Scientist: How does a nanobody grip a surface where exposed hydrophobic side chains lie among glutamates and aspartates? That is the problem at this site on a eukaryotic acyl carrier protein.

The target is: MASALRGALLCHLRVPVALSRSNWDPLGSVARFMSSGHDDHLTKEEVIHRVLDVVKSFPKVDPSKVTPDVHFQKDLGLDSLDSVEIVMALEEEFKLEIPDKEADKIDSCNLAIEYIHNHPLAS

The starting nanobody is: QVQLQESGGGLVQPGGSLRLSCAASGFTVNDYYMYWVRQAPGEGREWVSVIKPSTTKAYYADSVKGRFTIARDNVKNTLYLLMDSLKSDDTAVYYCAALEPGIVRSLPGAHWGQGTQVTVSS

Predicted structure:
Amino acid sequence: MASALRGALLCHLRVPVALSRSNWDPLGSVARFMSSGHDDHLTKEEVIHRVLDVVKSFPKVDPSKVTPDVHFQKDLGLDSLDSVEIVMALEEEFKLEIPDKEADKIDSCNLAIEYIHNHPLAS
Amino acid sequence: QVQLQESGGGLVQPGGSLRLSCAASGFTVNDYYMYWVRQAPGEGREWVSVIKPSTTKAYYADSVKGRFTIARDNVKNTLYLLMDSLKSDDTAVYYCAALEPGIVRSLPGAHWGQGTQVTVSS
């Protein structure tokens, strides 16, 4: 009895009690996204981490210099092509299309983070 | 397998126009980031334009905005650069390049053509 209960409990640890309350229930998660998917923005912290990871992935970039407010050209020594490529990489990462006017303004991580965090379709 | 062949370069007077072509094989141009890059004598490579996969969305270097147009023809699997109002500063070898979408983007890691010479001279 105790061994069978421990075995069953260990199997259910892959689906913990916290999941059954909200986050591990696939149907519950889908229903939540369906009911508020367009109004559920990514957290700013998640946007920051993903933006920084994209910028750090560029070969010319020193990862130790990448901060949430770093400027692409002034601080990282990048050129205008690098800035365009970063914007395009961010569009791919977050599944967005950034209009030309807005893309031209994104010259730093903080501007990218603010644009993406406030975008209703960012994912 | 992936191959890019540029053509359409030549000698043109200032104010003239040219259309460059980049015929692609081994991949579909609509699925790739497609670039035009140029190299003037004695200088490094300078990007000119890029068109995103599956869209007509394109970006241009400040030096060519309003004068050059990048486009693709998916039927012919060909990339174009339409160049208007050419200046002597546009004299260069023009290369097309293709970069597969992914997390890491680097133009040195793209597939490159052999280049076509454009000379703008009176």

Colleague: It has to cover the nonpolar patch while offering partners to any carboxylates it takes out of water. All structures and effects here come from computation, not from experiment. Numbering runs sequentially along each chain, and each candidate is built on the template, the best design so far.

Scientist: What about binder Tyr35 to Val, Gly102 to Lys and Val104 to Asn?

Colleague: Tyr35 hydrogen-bonds to target Glu85, the Gly102 backbone bonds to target Glu92, and Val104 has no regular partner. The candidate is a poorer predicted binder. It cannot be placed reliably, so losing the Glu85 bond is only a possible cause.

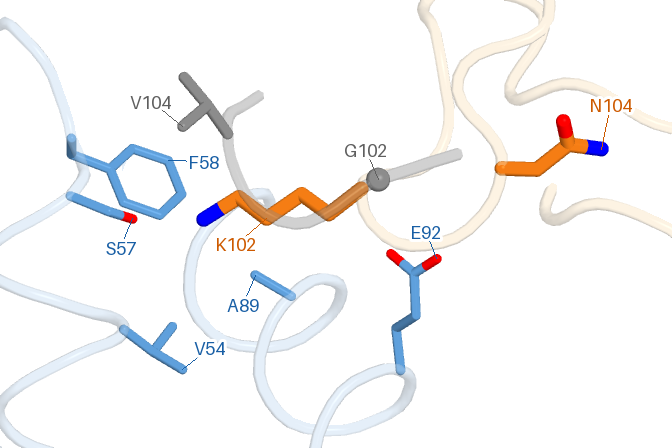
Gly102 to Lys and Val104 to Asn, overlaid on the template's pose near target Phe58 and Glu92, with old side chains gray, new ones orange and target residues blue. In every panel, a dashed line is a polar contact in that particular model; a bond that most other predictions lack is treated as absent in the text.

Scientist: And Gly102 to Asn alone, at that backbone bond to target Glu92?

Colleague: It is predicted to be neutral, and the template stays. Asn102 makes no lasting contact, which suggests the bond is dispensable.

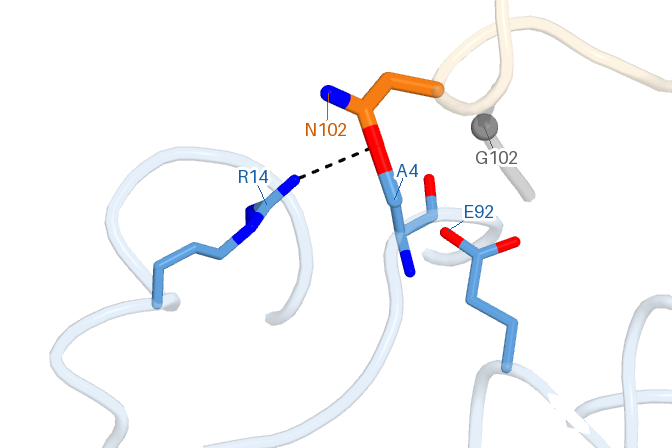
Gly102 to Asn near target Glu92, with the old binder overlaid on the new pose.

Scientist: Val50 to Gln, Gly102 to Arg and Arg105 to Asn?

Colleague: Val50 rests against target Met88, while Arg105 grazes target Phe58, Pro59 and Ala89. The modelled interface deteriorates, leaving no dependable pose. A polar amide may suit Met88 badly, but the three effects cannot be separated.

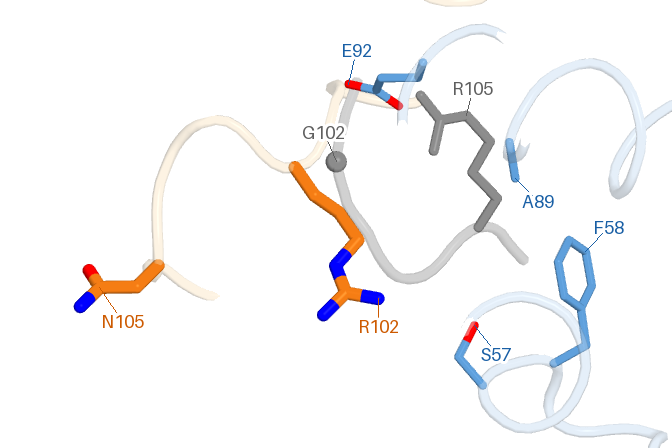
Gly102 to Arg and Arg105 to Asn, overlaid on the template's pose near target Phe58, Ala89 and Glu92.

Scientist: What does Arg105 to Pro do at that loosely touching CDR3 position?

Colleague: It gives a better predicted binder and becomes the template. Pro105 lies against target Glu85, Met88 and Ala89. Binder Val104 reaches target Phe58 and binder Lys52 meets target Met88, though the Gly102 bond goes. Proline's compact ring probably fills the space while restraining the loop.

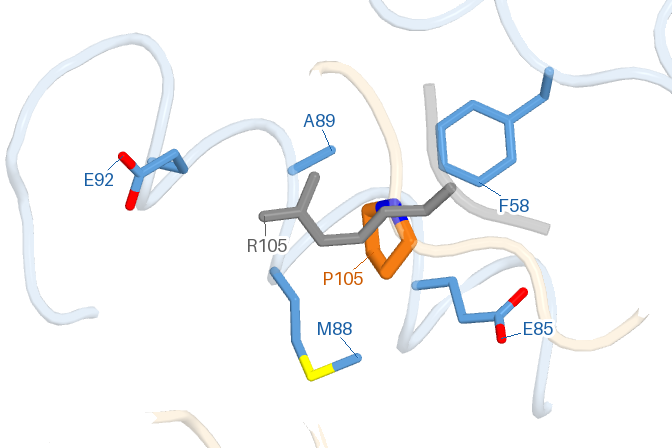
Arg105 to Pro beside target Phe58, Glu85, Met88 and Ala89.

Scientist: And Lys57 to Asn in the binder's CDR2?

Colleague: Lys57 forms salt bridges with target Glu91 and Asp100 and bonds to the backbone of target Ile98. The modelled interface improves, so Asn57 is carried forward. It keeps the backbone bond and touches target Glu97. Binder Lys52 now also bonds to Ile98, and binder Tyr33 to target Glu92, while some CDR3 packing is lost. A shorter side chain may let its neighbours settle, outweighing the salt bridges.

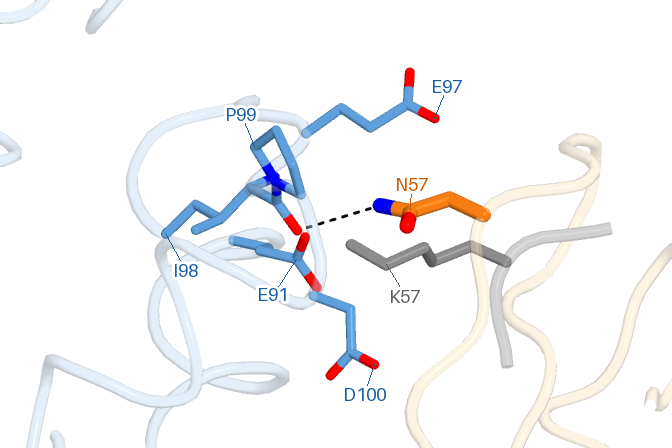
Lys57 to Asn beside target Glu91, Glu97, Ile98 and Asp100.

Scientist: Suppose Val50 to Trp comes with Asn57 to Arg and Tyr59 to Ala.

Colleague: Besides the Val50 and Asn57 contacts, this involves Tyr59, which covers target Val84, Val87, Met88, Asp100 and Ala103 and bonds to Glu91 and the Ile98 backbone. The set is predicted to be strongly deleterious, with no credible placement. Removing that ring probably leaves a gap, and tryptophan may crowd Met88.

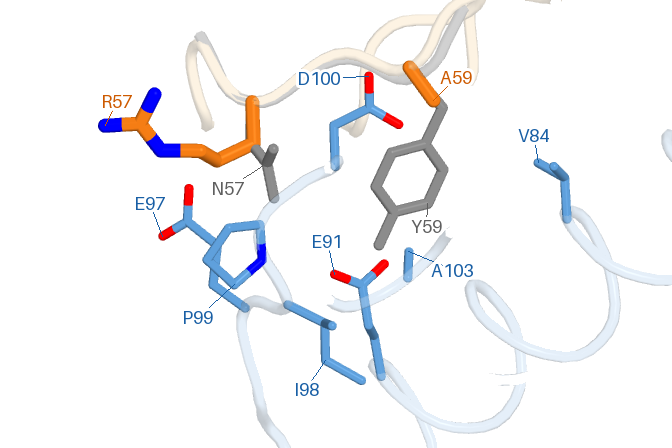
Asn57 to Arg and Tyr59 to Ala, overlaid on the template's pose near target Val84, Glu91 and Ile98.

Scientist: What about Thr55 to Ser?

Colleague: Thr55, in CDR2, leans on target Glu97. Predicted binding is essentially unchanged, so the template keeps threonine. Serine hydrogen-bonds to Glu97, but binder Lys52 loses its bond to target Ile98, and the gains and losses may cancel.

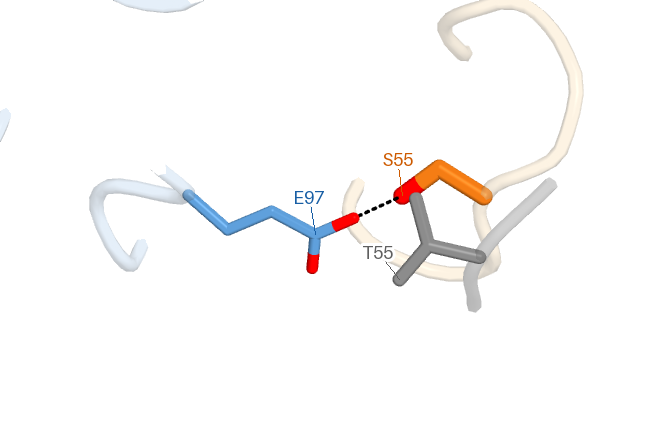
Thr55 to Ser beside target Glu97.

Scientist: Tyr35 to Asn, at the CDR1 partner of target Glu85?

Colleague: That is a far poorer predicted binder, with no trustworthy pose. Asparagine can donate a hydrogen bond, but is probably too short to deliver it here.

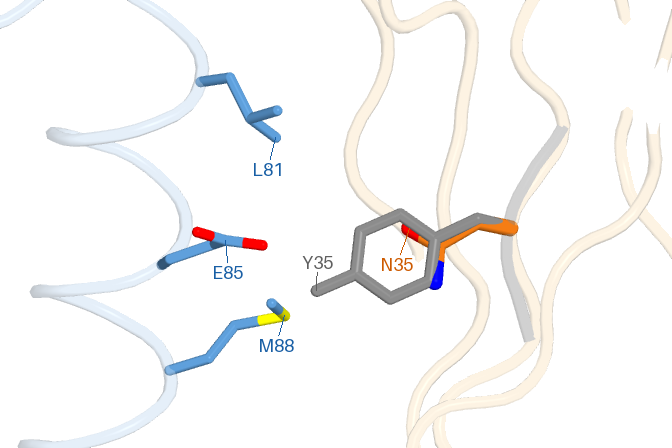
Tyr35 to Asn, overlaid on the template's pose near target Leu81, Glu85 and Met88.

Scientist: How does Gly102 to Arg fare by itself?

Colleague: In this template the glycine backbone again bonds to target Glu92. The substitution is predicted to be deleterious. Arg102 finds no stable partner, even on this acidic surface. Since asparagine loses the bond harmlessly in the starting design, arginine's bulk or charge may be the trouble.

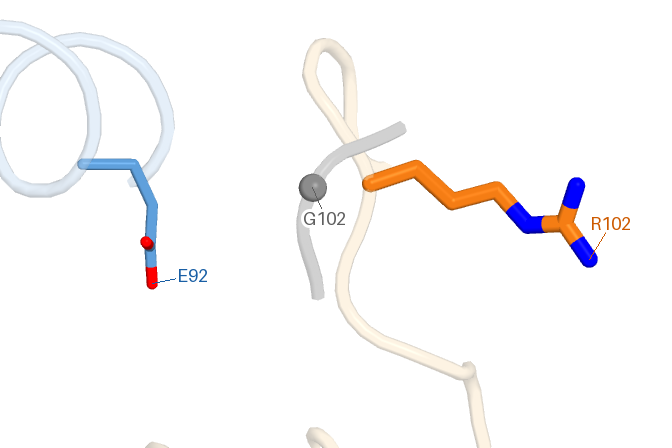
Gly102 to Arg near target Glu92.

Scientist: And Tyr33 to Met in CDR1?

Colleague: Tyr33 lies against target Met88 and Glu92 and hydrogen-bonds to the latter. The modelled interface deteriorates sharply. Met33 keeps only the Met88 contact, and binder Lys52 gains a salt bridge to Glu92 while losing its bond to target Ile98. Hydrophobic contact alone seems insufficient here.

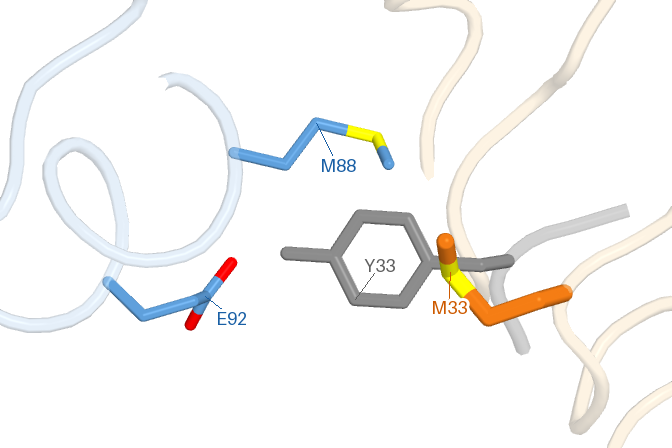
Tyr33 to Met beside target Met88 and Glu92.

Scientist: Take Tyr33 to Asn, Val50 to Met and Tyr59 to Val together.

Colleague: All three original residues touch target Met88. This candidate is a much poorer predicted binder, and its position is uncertain. Losing both rings plausibly dismantles the enclosure around Met88 and the hydrogen bonds beside it.

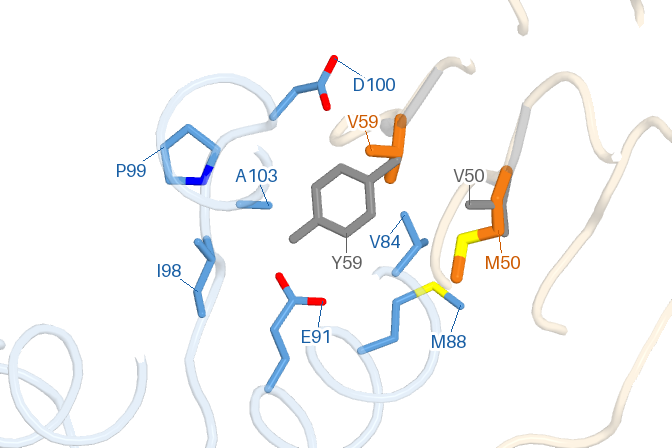
Tyr59 to Val and Val50 to Met, overlaid on the template's pose near target Val84, Met88 and Glu91.

Scientist: What of Tyr35 to Arg, Val50 to Ile and Ser106 to Lys?

Colleague: Tyr35 bonds to target Glu85, Ser106 brushes it, and Val50 meets target Met88. The combination is predicted to be highly deleterious. Yet Arg35 forms a salt bridge with Glu85, Ile50 retains Met88, and Lys106 touches target Pro59. Some packing disappears elsewhere, including binder Tyr59 on target Val87, but the contacts do not readily explain so large a decline.

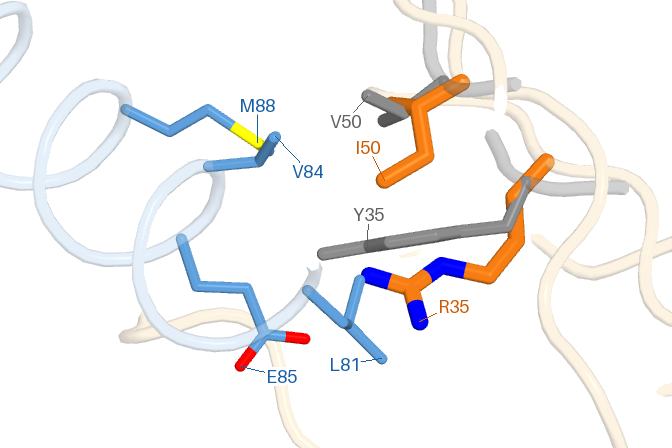
Val50 to Ile and Tyr35 to Arg beside target Leu81, Val84, Glu85 and Met88.

Scientist: Asn57 to Tyr, where the binder meets target Glu97 and the Ile98 backbone?

Colleague: The modelled interface deteriorates. Tyr57 still touches Glu97, but neither it nor binder Lys52 bonds to Ile98. The ring may be too bulky for a close approach to that backbone.

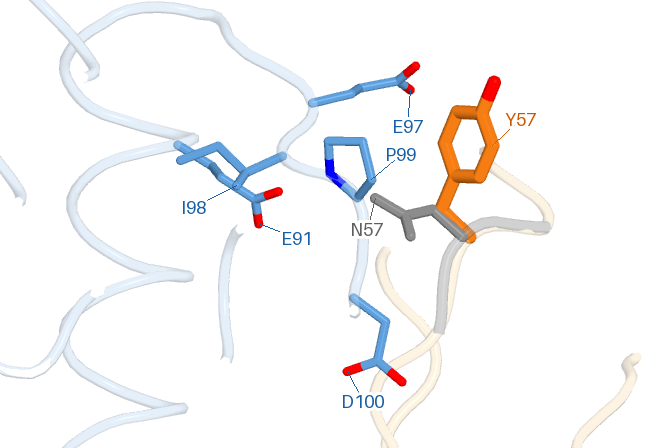
Asn57 to Tyr beside target Glu97 and Ile98.

Scientist: And Tyr33 to Asp, at the ring against target Met88 and Glu92?

Colleague: The result is a far poorer predicted binder. Asp33 scarcely reaches Met88, the nanobody shifts, and contacts with target Phe58, Glu92 and Ile98 are lost. Repulsion from Glu92 probably compounds the loss of the ring and its hydroxyl.

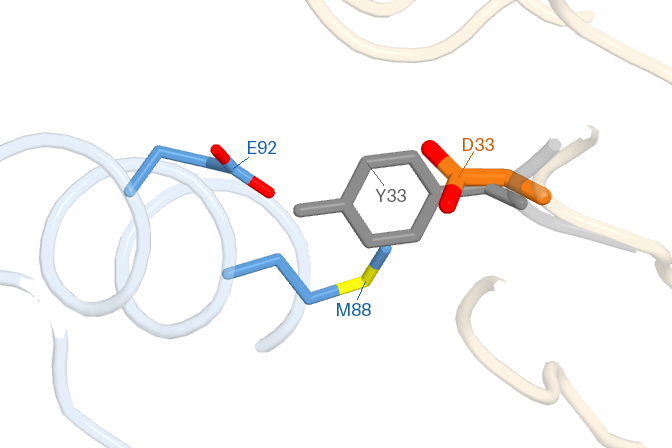
Tyr33 to Asp near target Met88 and Glu92.

Scientist: Consider Asn57 to Lys, Val104 to Ile and Pro105 to Leu.

Colleague: Asn57 holds the target's Ile98 backbone, Val104 touches target Ser57 and Phe58, and Pro105 sits against target Phe58, Glu85 and Ala89. The modelled interface deteriorates greatly. Lys57 keeps the backbone bond and pairs with target Asp100, Ile104 moves to target Pro59, and Leu105 trades target Ala89 for Met88. Binder Tyr33 and Lys52 lose their bonds to target Glu92 and Ile98, perhaps because the larger side chains disturb the fit.

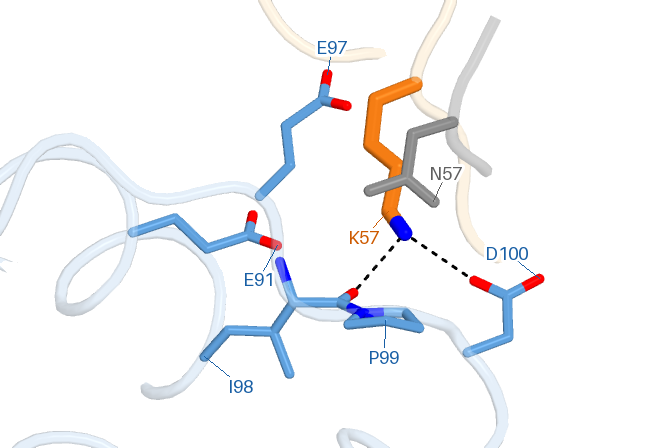
Asn57 to Lys beside target Ile98 and Asp100.

Scientist: What about Tyr35 to Gly, where the hydroxyl meets target Glu85?

Colleague: It is predicted to be severely deleterious, and no reliable pose emerges. Glycine presumably leaves both a cavity and an unpartnered carboxylate.

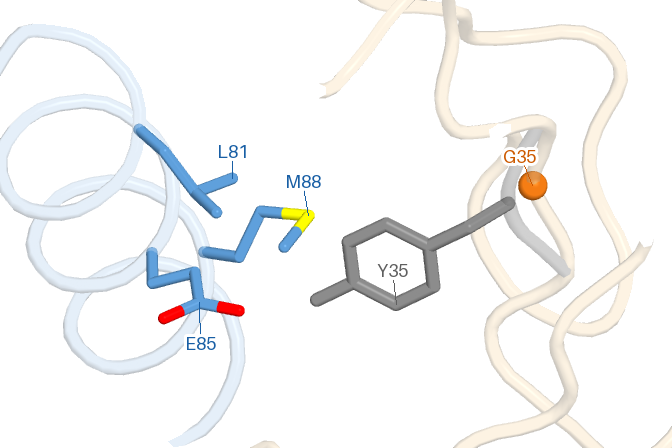
Tyr35 to Gly, overlaid on the template's pose near target Leu81, Glu85 and Met88.

Scientist: And Asn30 to Ser, Thr55 to Ser and Leu99 to Arg?

Colleague: Asn30 in CDR1 and Leu99 in CDR3 have no consistent contacts, while Thr55 touches target Glu97. Together the substitutions are predicted to be beneficial, and all enter the template. Ser30 remains unengaged, Ser55 bonds to Glu97, and Arg99 forms a salt bridge with target Glu85, though some CDR3 packing goes. Since Ser55 alone is neutral, the bridge is a plausible reason, but no candidate isolates it.

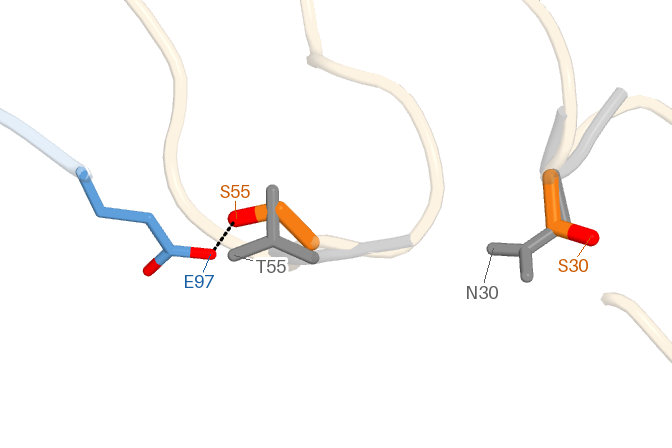
Thr55 to Ser and Asn30 to Ser, shown with target Glu97.

Scientist: How about Val29 to Ile, Asn57 to Lys and Pro101 to Arg?

Colleague: Val29 has no regular partner, Asn57 bonds to target Ile98, and Pro101 skims target Glu92. This is a poorer predicted binder. Ile29 and Arg101 add no contacts, while Lys57 keeps the backbone bond and bridges to target Asp100. Binder Lys52 again loses its Ile98 bond, hinting that lysine at 57 unsettles its neighbour, though the other substitutions may contribute.

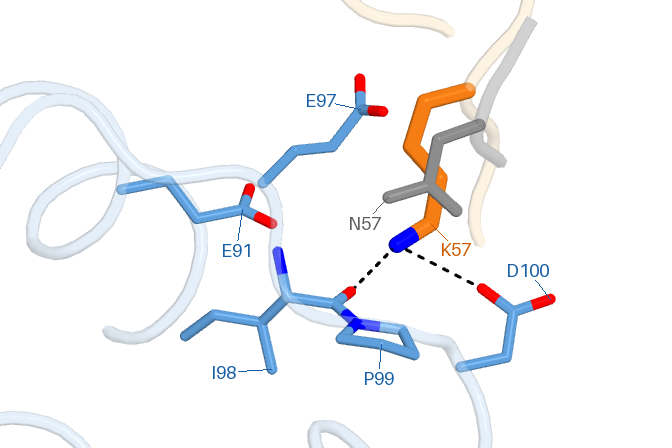
Asn57 to Lys near target Glu91, Ile98 and Asp100.

Scientist: Which design is best overall?

Colleague: The one carrying Asn30 to Ser, Thr55 to Ser, Lys57 to Asn, Leu99 to Arg and Arg105 to Pro. It is a far better predicted binder than the start, with moderate confidence in its modelled interface.

Its sequence is: QVQLQESGGGLVQPGGSLRLSCAASGFTVSDYYMYWVRQAPGEGREWVSVIKPSSTNAYYADSVKGRFTIARDNVKNTLYLLMDSLKSDDTAVYYCAAREPGIVPSLPGAHWGQGTQVTVSS

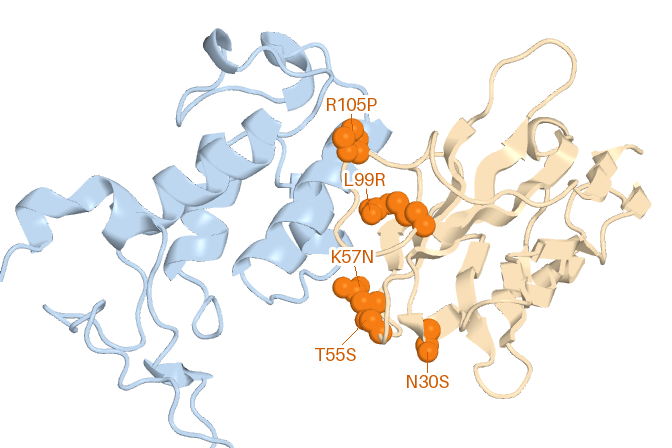
The whole final complex, with the target pale blue, the binder pale orange and side chains that differ from the start as orange spheres.

Scientist: So what does this target want from a binder?

Colleague: The predictions favor tyrosines at binder positions 33, 35 and 59, combining packing with hydrogen bonds to target Glu92, Glu85 and Glu91, respectively. Binder Trp47, Val50 and Leu107 supply nonpolar cover for target Leu81, Val84 and Met88. Along the target's loop they favor small polar residues, especially Asn57, which joins binder Lys52 on the Ile98 backbone. In CDR3 they favor Pro105, with Val104 beside it against target Phe58.

Positive charge appears to fit where it has a definite partner: binder Lys52 with target Glu91, Arg99 with Glu85, and framework Lys65 with Asp100 and Asp104. The predictions argue against replacing the tyrosines, putting an acid at 33, or placing long or bulky side chains at 57 and 102. Even on this acidic target, a new salt bridge is not expected to help if it costs the surrounding fit.